The target is a transcription regulator TrmB N-terminal domain-containing protein from a Thermoprotei archaeon.

Target sequence: MGEKSMTIPTDENKNKRDIDKLQLIKCIYNLNDLDIKVYKALTELRGATVKELAEKLNYSRSSIQKSLYKLISHKLVERKKILGKRNYKYLYYPLPFTISPEIKKAAKEILGIEL

Starting antibody Fv: VH: QVQLTESGPGLVAPSQSLSITCTVSGFSLTDDDVHWVRQPPGKGLEWLVVIEDDGSTSYNSALKSRLSISKDNSKSQVFLKMNSLQTDDTAMYYCARPGGDDYWGQGTTLTVSS VL: DIELTQSPATLSVTPGDSVSLSCRASQSVRAYLHWYQQKSHESPRLLIKYANDRMSGIPSRFSGSGSGTDFTLSINSVETEDFGMYFCQQSYASSWTFGGGTKLEIK

Every structure and binding outcome described here is computed rather than measured.

The first variant changes G to K at position H:100 and Y to D at position L:50 (H: and L: mark the binder's sequentially numbered heavy and light chains; target residues have no prefix). It is predicted to weaken binding greatly relative to the starting design. L:Y50 lies against L45, E55 and K56 and hydrogen-bonds to E55, while H:G100 grazes E55 and N58. The variant has no reliable pose, but aspartate plausibly gives up the ring's packing and brings a negative charge near E55. The starting design remains the running best.

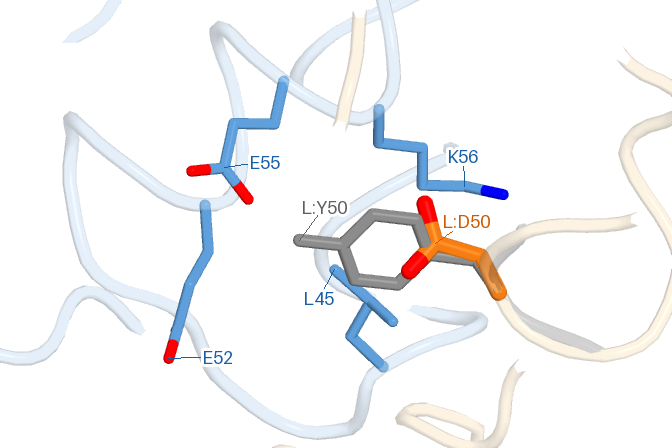
Y to D at position L:50, overlaid on the earlier pose near L45, E55 and K56, with the old side chain gray, the new one orange and target residues blue. These views use one predicted model apiece and draw its polar contacts as dashes; the text follows the consensus of the predictions, so the two can differ.

Next come S to T at position H:56, D to S at position H:101, Y to F at position L:32 and Y to Q at position L:50. This variant underperforms in silico and cannot be placed with confidence. The two heavy-chain sites had little or no contact, so suspicion falls on the tyrosines. Phenylalanine lacks the hydroxyl with which L:Y32 can bond to E52 and the G47 backbone, and glutamine lacks the ring of L:Y50.

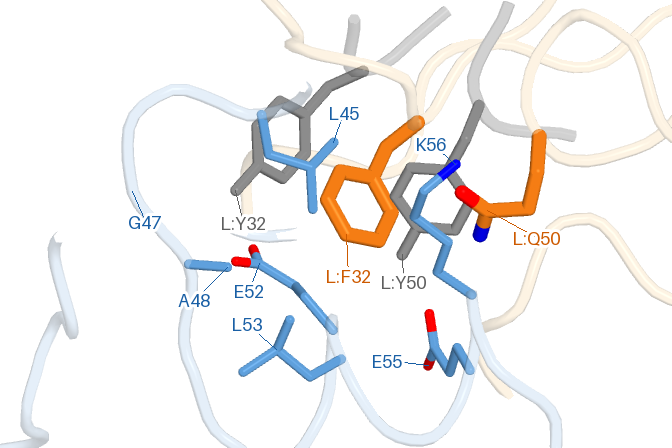
Y to F at position L:32 and Y to Q at position L:50, overlaid on the earlier pose near L45, G47, E52 and E55.

Another variant combines E to Y at position H:52, D to W at position H:53, Y to W at position L:32 and K to Y at position L:49. The set is predicted to be severely damaging. It removes the salt bridges from H:E52 to K51 and from H:D53 to K51 and R61, along with the lysine that bonds to N58 and the E55 backbone. No dependable pose emerges; lost charge pairing and added bulk could both contribute.

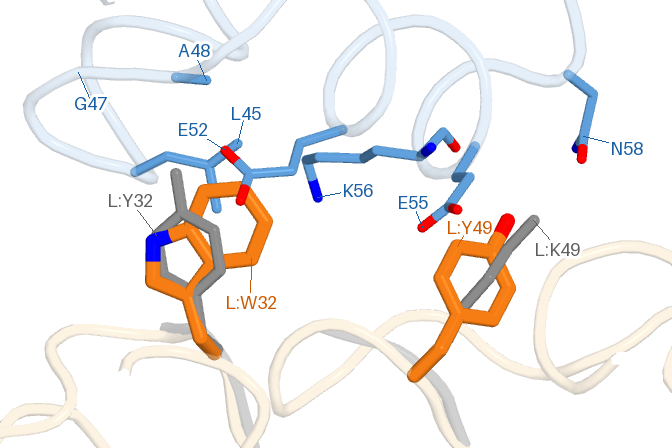
Y to W at position L:32 and K to Y at position L:49, overlaid on the earlier pose near L45, E52, E55 and N58.

Changing E to N at position H:52, D to S at position H:53, G to D at position H:100 and S to A at position L:91 is predicted to weaken binding sharply. The new contacts are uncertain, but neutral side chains cannot reproduce the salt bridges to K51 and R61, and aspartate at H:100 may repel E55. L:S91 had no stable contact to lose.

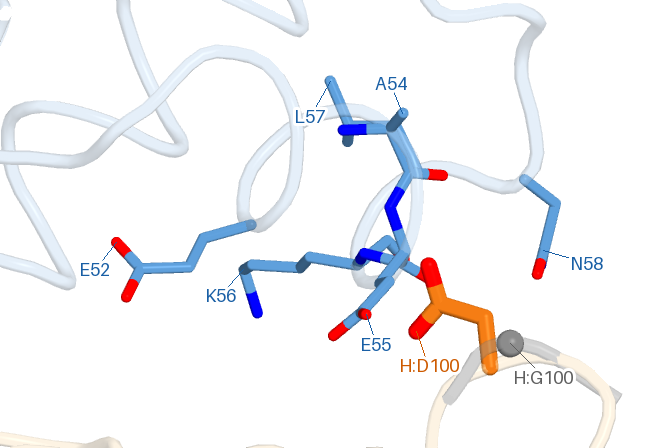
G to D at position H:100, overlaid on the earlier pose near E55 and N58.

The next mutations are S to D at position H:56, P to W at position H:98, N to S at position L:52 and S to V at position L:95. Together they outperform the starting design in silico. Where serine only brushed N87, H:D56 rests against K85 and R86, whose positive charges should suit an acid. H:W98 grazes E55, and neither light-chain site makes lasting contact. Backbone hydrogen bonds also appear between H:T57 and K85 and between L:R30 and L45. No mutation can be credited alone, and all four enter the running best.

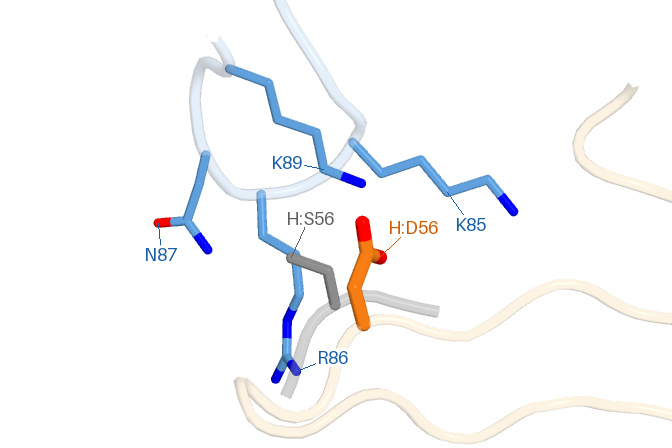
S to D at position H:56, with K85, R86, N87 and K89.

On this background, D to N at position H:54, A to N at position L:31, Y to H at position L:32 and Y to K at position L:50 are predicted to be highly damaging. H:D54 bonded to N87, L:A31 lightly touched E44 and L45, and both tyrosines leaned on L45. Replacing the two tyrosines is a likely cause, though there is no trustworthy pose to confirm it.

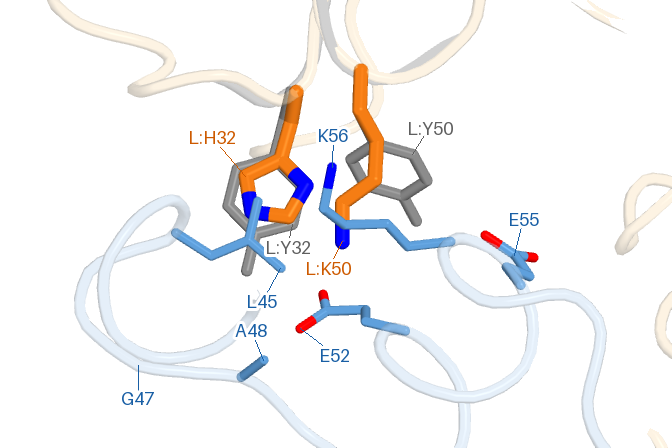
Y to K at position L:50 and Y to H at position L:32, overlaid on the earlier pose near L45, E52, E55 and K56.

A single mutation, W to Q at position H:98, underperforms the running best in silico. Glutamine packs against and hydrogen-bonds to E55, and H:D33 gains a salt bridge to R61. However, the bonds from L:Y32 to the G47 backbone and from L:K49 to N58 disappear. These losses may outweigh the gains, a reason to inspect the whole interface after any mutation. Tryptophan stays.

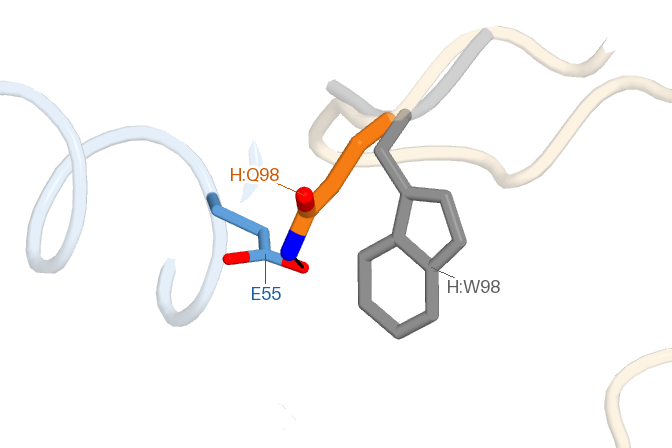
W to Q at position H:98, with E55.

D to E at position H:54 is predicted to be tolerated, with essentially no change. Either acid hydrogen-bonds to N87, so the site seems to accommodate the extra length. The running best keeps aspartate.

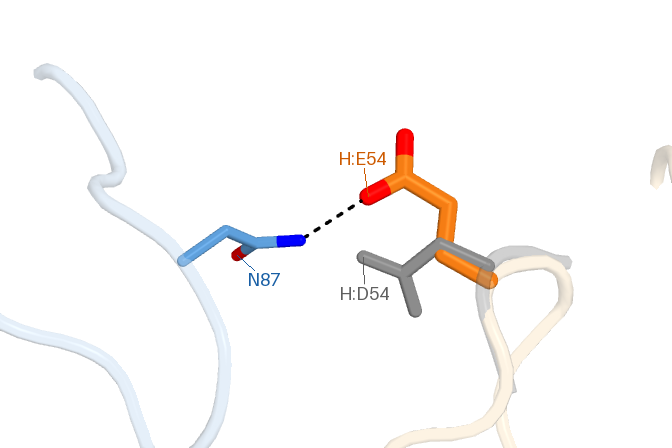
D to E at position H:54, with N87.

With D to P at position H:32, predicted binding stays about level. Only a glancing contact with R61 is lost, suggesting that this acid contributes little. Proline is not carried forward.

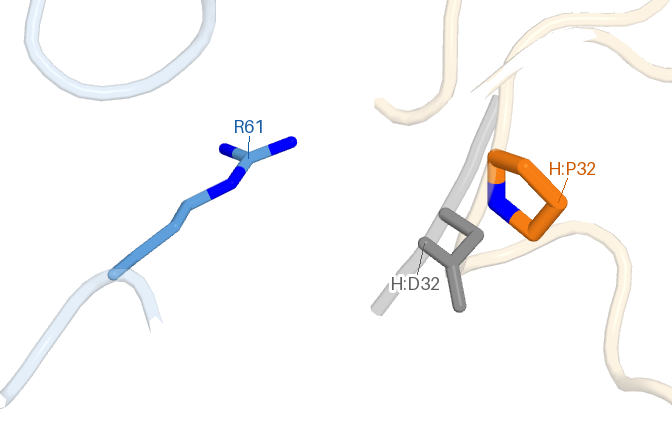
D to P at position H:32, with R61.

Pairing E to L at position H:52 with D to L at position H:54 is predicted to weaken binding drastically. In the running best, H:E52 forms salt bridges with both K51 and K89, and H:D54 bonds to N87. The variant's pose is uncertain, but leucine side chains can make none of these interactions and probably suit this polar patch poorly.

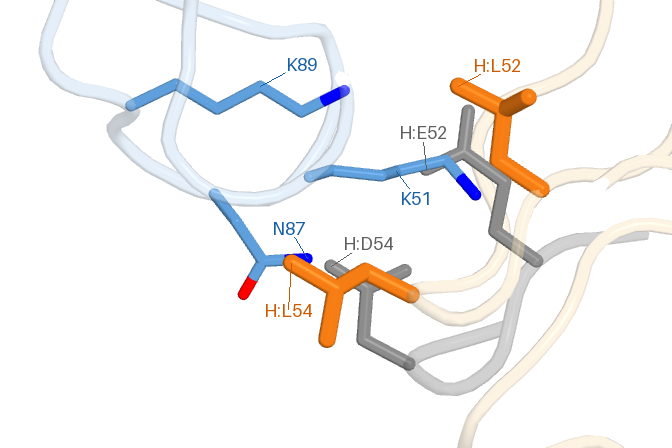
E to L at position H:52 and D to L at position H:54, with K51, N87 and K89.

The variant with D to Q at position H:33 and Y to H at position L:32 underperforms in silico. H:33 trades its salt bridge with K51 for a hydrogen bond to E55, and H:E52 loses its bridge to K89. Histidine still rests on L45 but no longer bonds to G47 or E52. Either mutation could account for the decline.

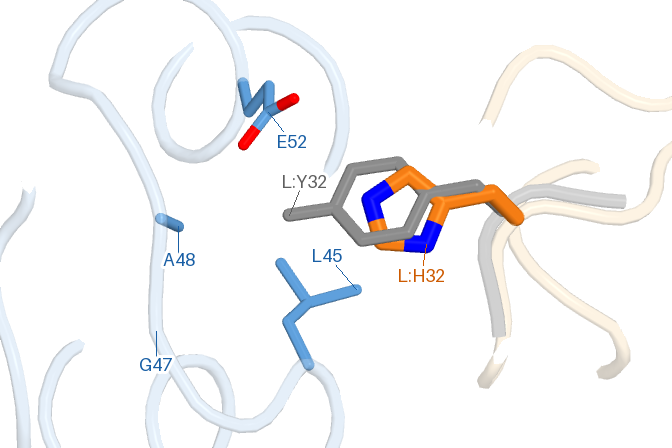
Y to H at position L:32, with L45, G47, A48 and E52.

D to A at position H:33 comes next, alongside G to S at position H:100. The pair is predicted to be very damaging and yields no reliable pose. Alanine cannot form the salt bridge to K51, while serine may crowd E55 and N58 or disturb a loop shape that needs glycine.

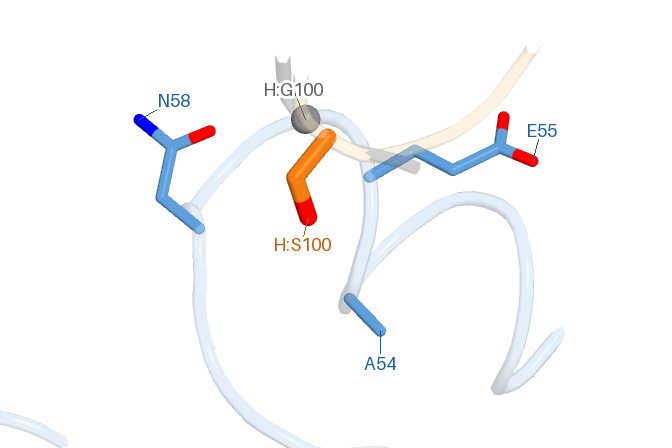
G to S at position H:100, with A54, E55 and N58.

D to Y at position H:31 performs about as well as the running best in silico and is not kept. The hydrogen bond to R61 survives, presumably because it uses the binder's backbone and does not depend on the side chain.

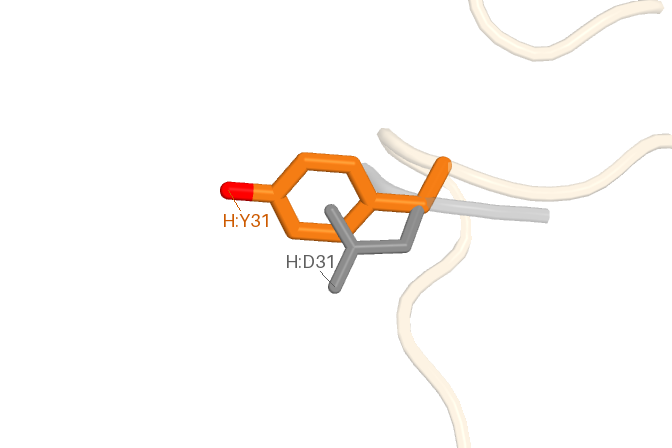
D to Y at position H:31, with no target residue near enough to be drawn.

Combining R to N at position L:30 with D to I at position L:53 is predicted to be advantageous. Asparagine gives up a bond to the R46 backbone, keeps the one to the L45 backbone and packs against both residues. Isoleucine replaces a salt bridge to K56 with packing, while L:K49 stops packing there. Removing a positive charge beside R46 may help, as may covering the hydrocarbon stem of K56, but the effects cannot be separated. Both mutations join the running best.

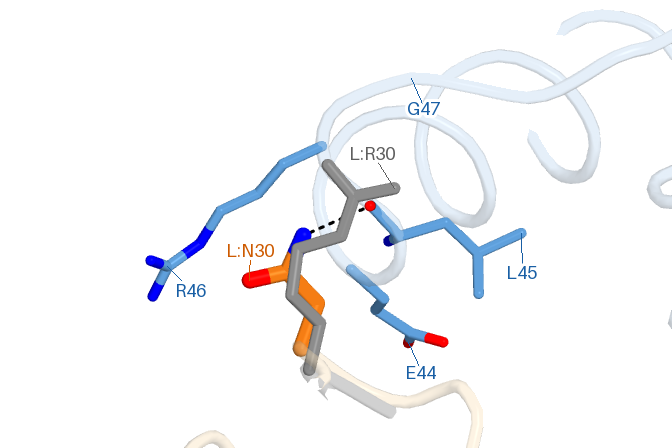
R to N at position L:30, with E44, L45, R46 and G47.

Y to R at position L:32, made alone, is predicted to strengthen binding and is kept. Arginine preserves the packing on L45 and the bond to the G47 backbone, and turns the hydrogen bond with E52 into a salt bridge. It also bonds to the L45 backbone, which L:N30 ceases to do. Its long stem and positive, donor-rich tip appear to suit this mix of leucine, backbone carbonyls and acid.

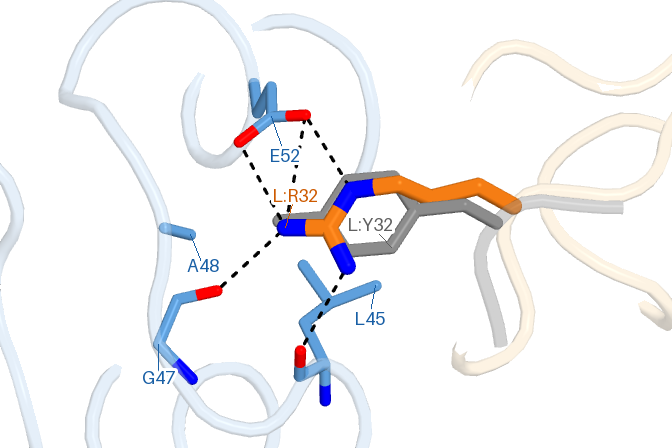
Y to R at position L:32, with L45, G47, A48 and E52.

This variant is the overall best and far outperforms the starting design in silico, with a confidently modelled interface. It carries H:D56, H:W98, L:N30, L:R32, L:S52, L:I53 and L:V95.

Final sequence: VH: QVQLTESGPGLVAPSQSLSITCTVSGFSLTDDDVHWVRQPPGKGLEWLVVIEDDGDTSYNSALKSRLSISKDNSKSQVFLKMNSLQTDDTAMYYCARWGGDDYWGQGTTLTVSS VL: DIELTQSPATLSVTPGDSVSLSCRASQSVNARLHWYQQKSHESPRLLIKYASIRMSGIPSRFSGSGSGTDFTLSINSVETEDFGMYFCQQSYASVWTFGGGTKLEIK

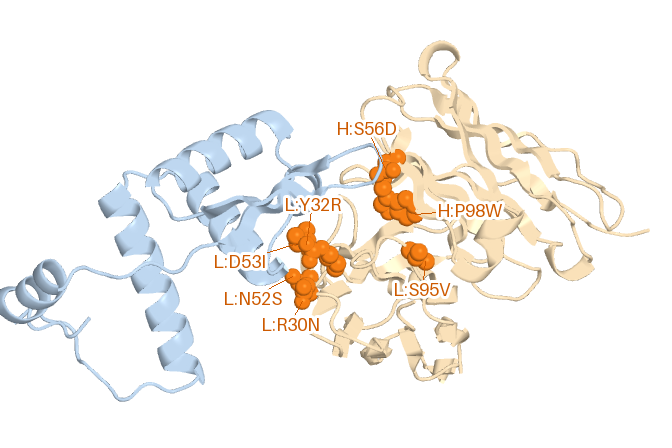
The whole final complex, with the target pale blue, the binder pale orange and side chains that differ from the start as orange spheres.

Against this target, the predictions favor acids at H:33, H:52 and H:53, facing the basic patch of K51, R61 and K89. On the light chain, they favor arginine at L:32 to engage E52 and the backbone around L45, and tyrosine at L:50 to cover L45, E55 and K56, with L:K49 bonding to E55 and N58. L:N30 and L:I53 are favored as a pair, and H:D56 as part of a group. Tryptophan is preferred to glutamine at H:98, while H:31, H:32 and H:54 each tolerate the single substitution tried.

The predictions argue against neutralizing the three central acids, replacing L:Y50 or adding a side chain at H:G100, although each of these warnings rests on variants with more than one mutation.